The target is a type II toxin-antitoxin system PemK/MazF family toxin from Erysipelotrichaceae.

Target sequence: MISRGDIYYADLGTRYLCEQGGVRPVVILQNNKGNAFGPTTIIAPITSQSKDKRLLPTHMSIHYRHLHQNSMILFEQIRTIDKSRLSDYICHMRKEDIKQMDLIIGVSLGLKGSKSYEL

Starting antibody Fv, numbered sequentially along each chain: VH: QVQLVQSGAEVKKPGASVKVSCKASGFTSTINPTHWVRQAPGQRLEWMGWIILIGGITIYDAKFQGRVTITRDTSASTAYMELSSLRSEDTAVYYCARPISVGISMSVWGQGTLVTVSS VL: DIVMTQSPDSLAVSLGERATINCKSSQSLLYDGNTVIRLAWYQQKPGQPPKLLIYWASTRFSGVPDRFSGSGSGTDFTLTISSLQAEDVAVYYCKQSHDGTTFGGGTKVEIK

The two are predicted to dock like this:
Amino acid sequence: MISRGDIYYADLGTRYLCEQGGVRPVVILQNNKGNAFGPTTIIAPITSQSKDKRLLPTHMSIHYRHLHQNSMILFEQIRTIDKSRLSDYICHMRKEDIKQMDLIIGVSLGLKGSKSYEL
Amino acid sequence: QVQLVQSGAEVKKPGASVKVSCKASGFTSTINPTHWVRQAPGQRLEWMGWIILIGGITIYDAKFQGRVTITRDTSASTAYMELSSLRSEDTAVYYCARPISVGISMSVWGQGTLVTVSS
Amino acid sequence: DIVMTQSPDSLAVSLGERATINCKSSQSLLYDGNTVIRLAWYQQKPGQPPKLLIYWASTRFSGVPDRFSGSGSGTDFTLTISSLQAEDVAVYYCKQSHDGTTFGGGTKVEIK
């Protein structure tokens, strides 16, 4: 069963413009009650990018075994996918990274008390 | 119904390379990874790496990094494992394995390919 | 790497009796809030590939008889065969896929 904070490879299909596509790692964001029930889950895509790229407040750099060392989660591209798009498990995010993830999700979705670095 | 069929046994000299094939049939999805695992006589199983056929994404165990190359031919539903700079301790049965569904890794196995490295 | 240590190396059990195989990981296979423990059990007979019995520590794979059960959490895991049958003579391996993939050394089960 999939769990919140897991990283999987997923087939996101053909890229549309700026939206992430193709076979790539994703992080599971949906709560585990939702993950246990129904055919879908909620994810954010992970990309490997040059360190010369401009970062957004919704980007999170991560370092995990078996991921590209320049891996970054794109929390501005949260989406629902069918579970059939998931391949196998890669790893599970550390507790500290999940705390940071929660803050950045709040920024991305404009939740009360969220802060941005665009000050 | 689902099956993995591997190429036949090989005898090699030290310093040579070997390439083992694994043809999949009956599977409904290509997103699931094909794993490669070996077993020396009387020894435990050793995971070598995996490939996701549709994306060509590979992950290798550190022990084999630099000597193993896993490739695929998606149109033939076939994965390949090549091991170079062979030594006598590389004598083993080499298996491919795939999940039958997401999260059930290595639930379907090939018949195994004996590779003998003798000097 | 997470080292998987099985005990005993071999086990002789009378037909119909319980066989218990232990597996210990060098690191916990848990994260906070993790509901899935990536620990599996395989059966292997001579000249055959391994066969999946249990995944997620305690979930029986399709077609596996109910006499096989898995239990445990954290670092300590057990495979139990509640009533050993003649066809259960094999080597049993645990495997973790929590971080990388590693197998235990195996436990050979024989009929006493």

Every structure and binding outcome here is computed, not measured.

Light-chain Tyr31 rests against the target's His92, and Asp32 forms a salt bridge with its Lys95. Does Y31H/D32Y undermine what the starting design does well?

No, it is predicted to build on it, and this candidate becomes the reference. His31 keeps the His92 contact and hydrogen-bonds to target Tyr89. Tyr32 makes a backbone hydrogen bond with His92 and lies against Lys95 and Ile98. Covering these helix side chains with a ring may outweigh the lost salt bridge, though either change could be responsible.

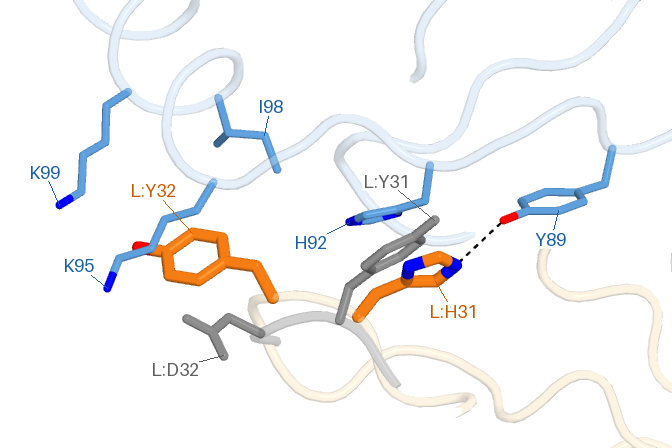
Light-chain Y31H/D32Y, with old side chains gray, new ones orange, and target residues including Tyr89, His92, Lys95 and Ile98 blue. Each close-up shows one of several predicted models, with close polar atoms joined by dashes; the text follows the consensus of the predictions, so the two can differ.

Light-chain His31 touches the target's Tyr89 and His92, while His98 has a backbone hydrogen bond with Tyr89. Would H31S/H98Y make a better or a worse binder?

Neither; predicted binding stays comparable, and the reference stands. Ser31 hydrogen-bonds to His92 instead of Tyr89, and Tyr98 keeps the backbone bond while reaching His92. Gains and losses may cancel.

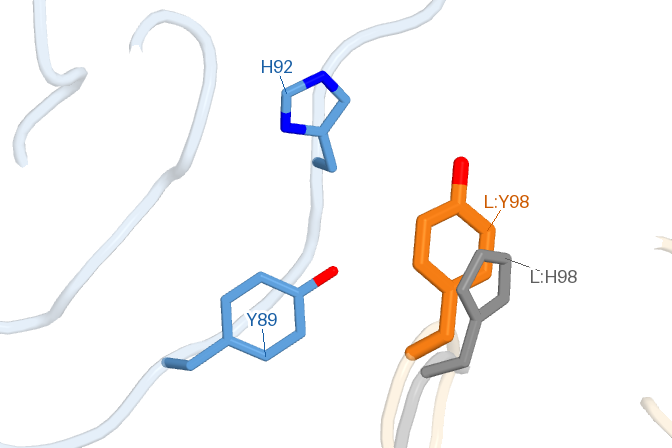
Light-chain H98Y beside target Tyr89 and His92.

Heavy-chain Ile52 sits against the target's Tyr9 and Val23, and Ile54 grazes Asp11 and Val23. Is heavy-chain I52V/I54Y with light-chain H31L, which replaces the Tyr89 and His92 contact, worth synthesizing for tighter binding?

No, it is predicted to bind far worse. No reliable bound arrangement emerges, so contacts cannot show which change is at fault.

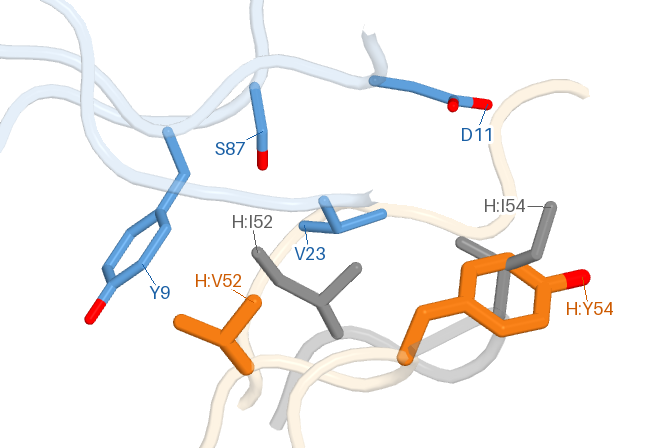
Heavy-chain I52V/I54Y near target Tyr9, Asp11 and Val23.

Heavy-chain Val102 brushes the target's Leu86 and Ser87, Ile52 covers Tyr9 and Val23, and light-chain Tyr32 meets His92, Lys95 and Ile98. With heavy-chain I52D/V102W and light-chain Y32F, would binding remain the same?

No, it is expected to fall sharply, and the complex cannot be modelled with confidence. Putting a charge against a nonpolar patch is one plausible cost, and tryptophan's bulk is another.

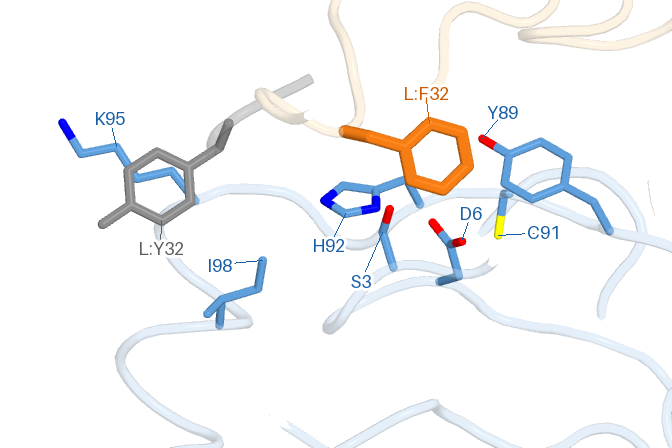
Light-chain Y32F, overlaid on the earlier design's pose, near target His92, Lys95 and Ile98.

Heavy-chain Asn32 skims the target's Leu86 and Ser87. Light-chain His31 contacts Tyr89 and His92, while Asn34 has no lasting partner. Does heavy-chain N32L with light-chain H31S/N34G undermine the reference?

No, predicted binding improves, and this candidate is the new reference. Leu32 settles against Ser87, Ser31 rests on His92, and Gly34 lightly touches Ser3 and His92. Light-chain Thr35 gains contacts with target Ser3 and Asn32, although heavy-chain His35 loses a hydrogen bond to Asp88. Smaller residues may help the light-chain loop fit, but the leucine could matter as much.

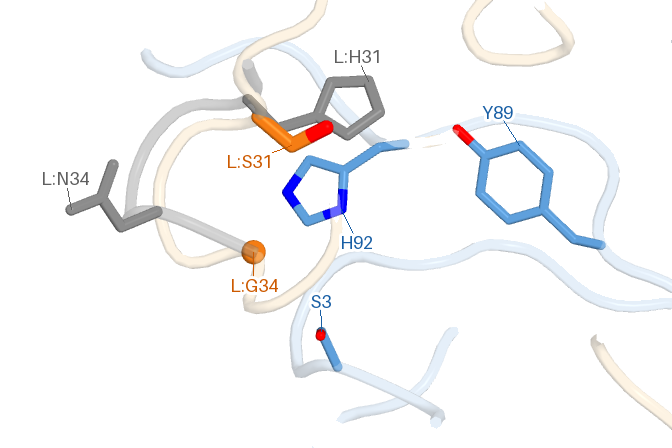
Light-chain H31S/N34G near target Ser3, Tyr89 and His92.

Heavy-chain Ile52 and Ile59 now lean on the target's Tyr9 and His66, respectively, and light-chain Tyr32 on Lys95 and Ile98. Does heavy-chain I52V/I59V with light-chain Y32F give a better or a worse binder?

A much worse one, by prediction. Val52 loses Tyr9 and only grazes Val23 and Ser87, while Val59 moves from His66 to Tyr9. Phe32 keeps the tyrosine's contacts. The shorter valines may fill this surface less well, though the missing hydroxyl could also count.

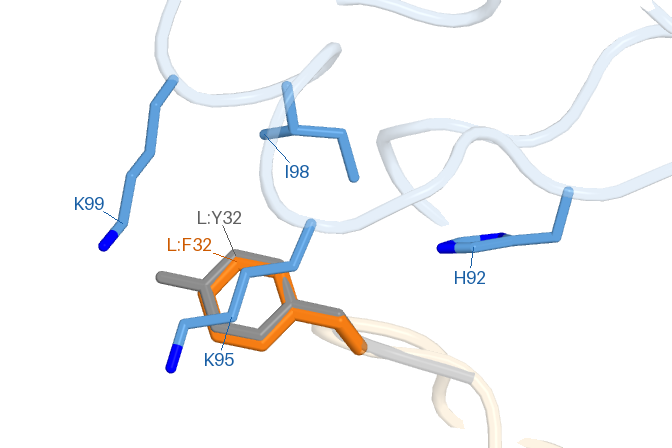
Light-chain Y32F beside target His92, Lys95 and Ile98.

Heavy-chain Leu32 touches the target's Ser87. Light-chain Arg38 forms a salt bridge with Asp6, hydrogen-bonds to Tyr8 and lies against Tyr89. Is heavy-chain L32Q with light-chain R38F worth making?

No, predicted binding is far weaker, with no dependable model of the complex. Phenylalanine can supply neither the charge nor the hydrogen bond, which makes R38F the likelier cause, although L32Q may contribute.

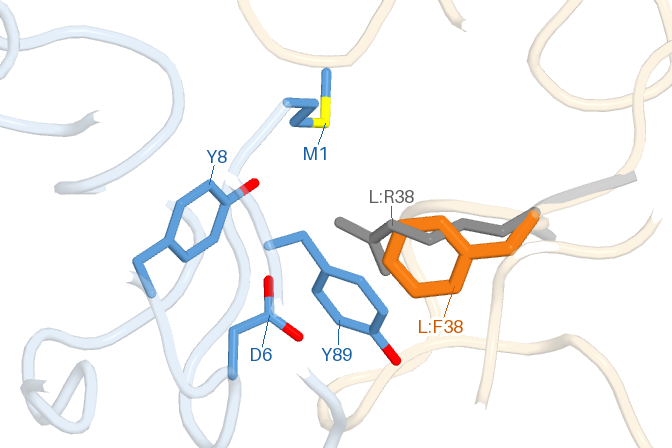
Light-chain R38F, overlaid on the earlier design's pose, near target Asp6, Tyr8 and Tyr89.

Heavy-chain Leu32 and Ile59 contact the target's Ser87 and His66, and light-chain Tyr32 covers Lys95 and Ile98. Would heavy-chain L32G/I59L with light-chain Y32F leave binding the same?

No, computed binding drops steeply. Gly32 hardly reaches Ser87, and neighboring Ile31 loses target Asp11, perhaps because glycine loosens the loop. Leu59 and Phe32 preserve their contacts. Every candidate with Y32F has fared badly, but the contacts do not explain why the hydroxyl would matter.

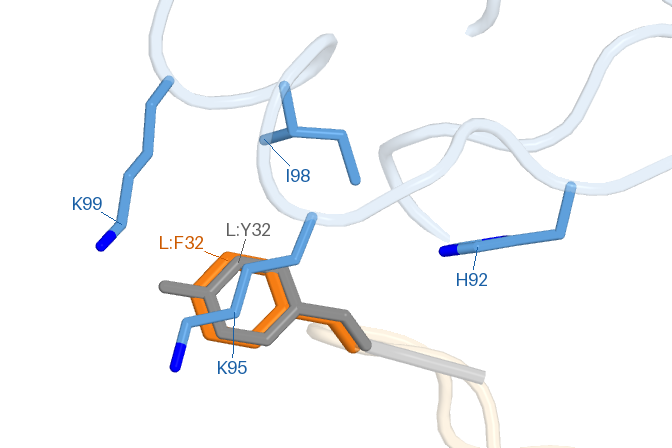
Light-chain Y32F with target His92, Lys95, Ile98 and Lys99.

Heavy-chain Ile52 rests on the target's Tyr9. Light-chain Gly34 brushes Ser3 and His92, and Ser97 brushes Tyr89. Does heavy-chain I52V with light-chain G34K/S97I undermine the reference?

Yes, predicted binding declines. Val52 holds Tyr9 this time, and Ile97 adds packing and a backbone hydrogen bond with Tyr89, but Lys34 finds no steady partner. Light-chain Tyr32 and Gly33 lose contacts with target Lys95 and Asn32, suggesting a disturbed loop, and heavy-chain Ile31 loses Asp11.

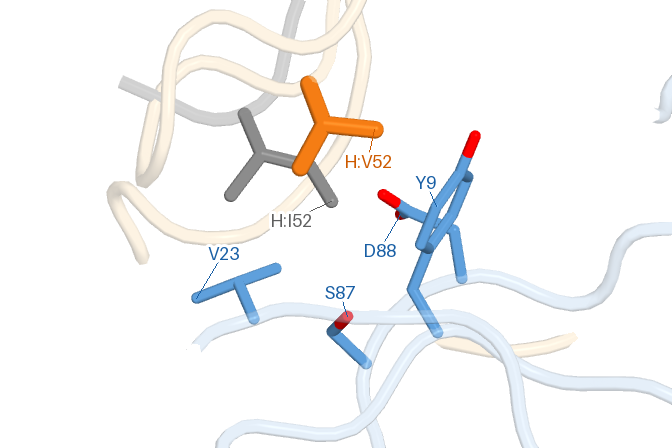
Heavy-chain I52V near target Tyr9, Val23 and Ser87.

Heavy-chain Gly55 grazes the target's Val23, light-chain Ser31 touches His92, and light-chain Asp99 forms a salt bridge with Arg65. Is heavy-chain G55R with light-chain S31E/D99E a better or a worse binder?

A worse binder, as modelled. Arg55 lies against Val23, and Glu31 hydrogen-bonds to Tyr89 but brings its negative charge close to target Asp6. Glu99 loses the salt bridge despite keeping the charge, and light-chain Arg38 loses its bond to Tyr8. Repulsion and poorer charge pairing are plausible causes.

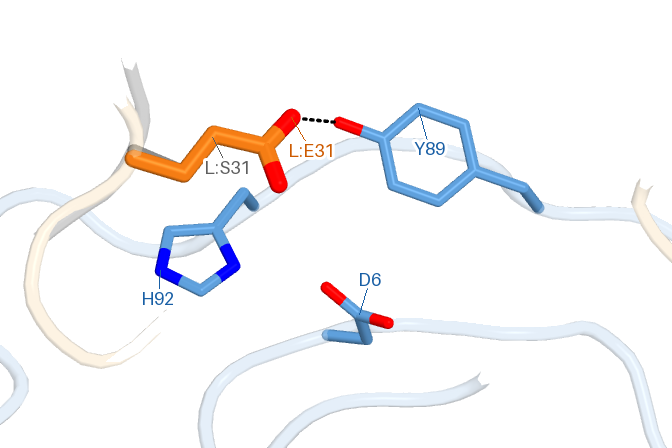
Light-chain S31E near target Asp6, Tyr89 and His92.

Heavy-chain His35 has slight contact with the target's Asp88, Ile52 sits on Tyr9, and light-chain Ser31 on His92. Is heavy-chain H35K/I52W with light-chain S31Q worth synthesizing?

No, it is expected to bind much more weakly. Lys35 forms no salt bridge with Asp88, Trp52 stays on Tyr9, and Gln31 adds a hydrogen bond to Tyr89. Heavy-chain Ile31 loses Asp11 and light-chain Arg38 loses its Tyr8 bond, so the larger side chains may shift the fit.

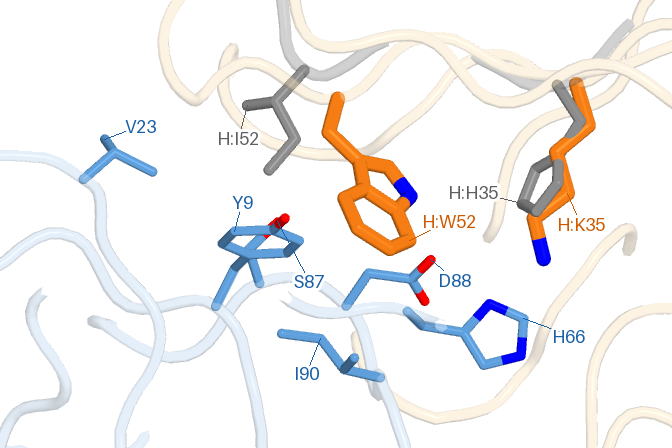
Heavy-chain H35K/I52W near target Tyr9, Val23 and Asp88.

Heavy-chain Ile31 contacts the target's Asp11 and Ser87, with a backbone hydrogen bond to the latter, while Ile54 and Ile100 have no steady partners. If heavy-chain I31L/I54K/I100T were the only difference from the reference, would binding remain the same?

No, it is predicted to increase, and this candidate becomes the reference. Leu31 keeps those contacts and adds Arg85 and Leu86, while Lys54 forms a salt bridge with Asp11. Thr100 stays clear of the target. Broader packing and the new charge pair probably help, though their shares cannot be separated.

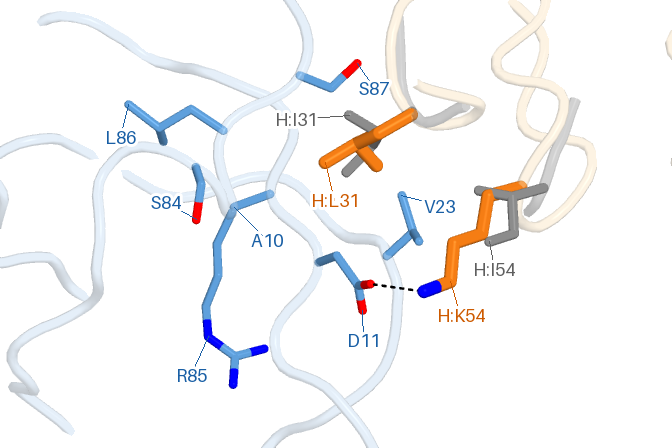
Heavy-chain I31L/I54K near target Asp11, Arg85, Leu86 and Ser87.

Heavy-chain Ile52 lies on the target's Tyr9, and light-chain His98 makes a backbone hydrogen bond with Tyr89. Does heavy-chain I52M with light-chain H98I undermine the reference?

Yes, severely, according to the prediction. Met52 reaches Tyr9, Val23 and Ser87, and Ile98 keeps the backbone bond. However, heavy-chain Leu31 loses Leu86, Leu32 loses Ser87, and light-chain Arg38 loses its Tyr8 bond. The methionine's added reach may come at its neighbors' expense.

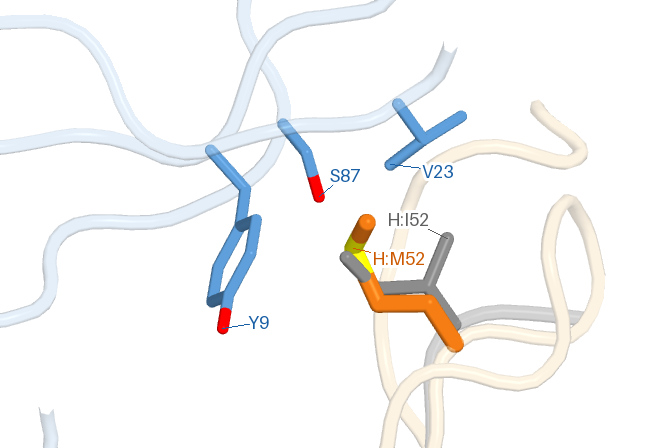
Heavy-chain I52M beside target Tyr9, Val23 and Ser87.

Light-chain Gly34 skims the target's Ser3 and His92, Ser97 skims Tyr89, and Gly100 skims Arg65 and His66. Does light-chain G34S/S97E/G100F make a better or a worse binder?

Neither; computed binding is about level, so the reference stays. Ser34 hydrogen-bonds to Ser3 while light-chain Thr35 stops doing so. Phe100 covers Arg65 and His66 while heavy-chain Ile59 leaves His66, and Glu97 still only grazes Tyr89. The new contacts seem mostly to replace old ones.

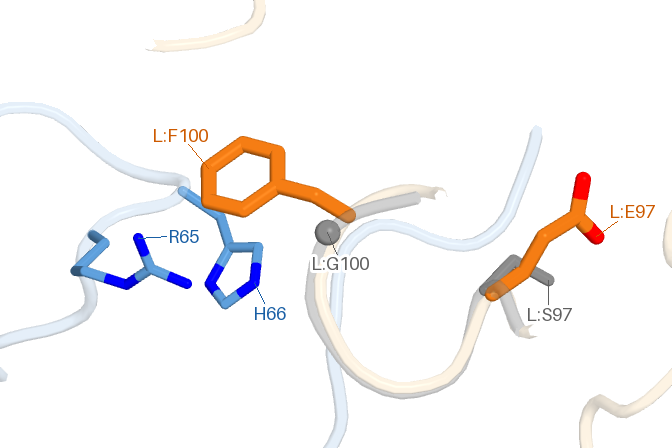
Light-chain S97E/G100F near target Arg65 and His66.

The best design carries heavy-chain I31L/N32L/I54K/I100T and light-chain Y31S/D32Y/N34G. It is predicted to bind far better than the starting design, with a confidently modelled interface.

Final sequence: VH: QVQLVQSGAEVKKPGASVKVSCKASGFTSTLLPTHWVRQAPGQRLEWMGWIILKGGITIYDAKFQGRVTITRDTSASTAYMELSSLRSEDTAVYYCARPTSVGISMSVWGQGTLVTVSS VL: DIVMTQSPDSLAVSLGERATINCKSSQSLLSYGGTVIRLAWYQQKPGQPPKLLIYWASTRFSGVPDRFSGSGSGTDFTLTISSLQAEDVAVYYCKQSHDGTTFGGGTKVEIK

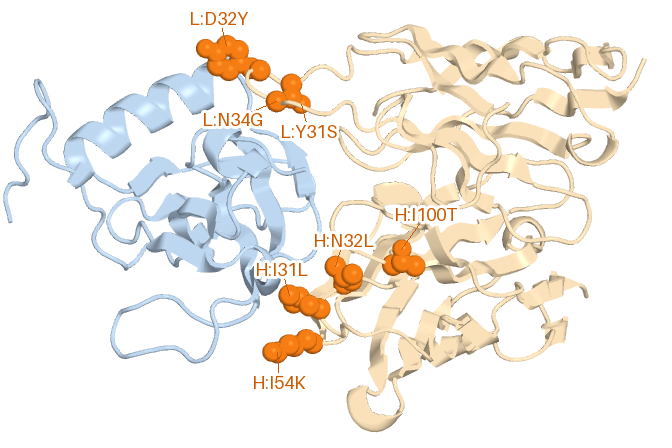
The whole final complex, with the target pale blue, the binder pale orange and side chains that differ from the start as orange spheres.

Since changes always came in groups, the lessons for single positions are inferences. On the heavy chain, the predictions favor leucines at 31 and 32 against the target's Arg85–Ser87 loop, and lysine at 54 opposite Asp11. Nonpolar Trp50, Ile52 and Ile57 cover the target's Tyr9, with Ile57 also on Val23. Every candidate that replaced Ile52, whether with a smaller, larger or charged residue, lost ground.

On the light chain, they favor Arg38 facing the target's Asp6, Tyr8 and Tyr89, and Asp99 paired with Arg65. Tyrosine suits position 32 against Lys95 and Ile98, with small residues at 31 and 34 near His92 and Ser3. Position 98 bonds to Tyr89 through the backbone and appears to accept histidine or tyrosine.

The predictions argue against phenylalanine at light-chain 32 or 38, a negative charge near the target's Asp6, and added contacts that cost existing ones, particularly those with the target's Asp11 and Tyr8.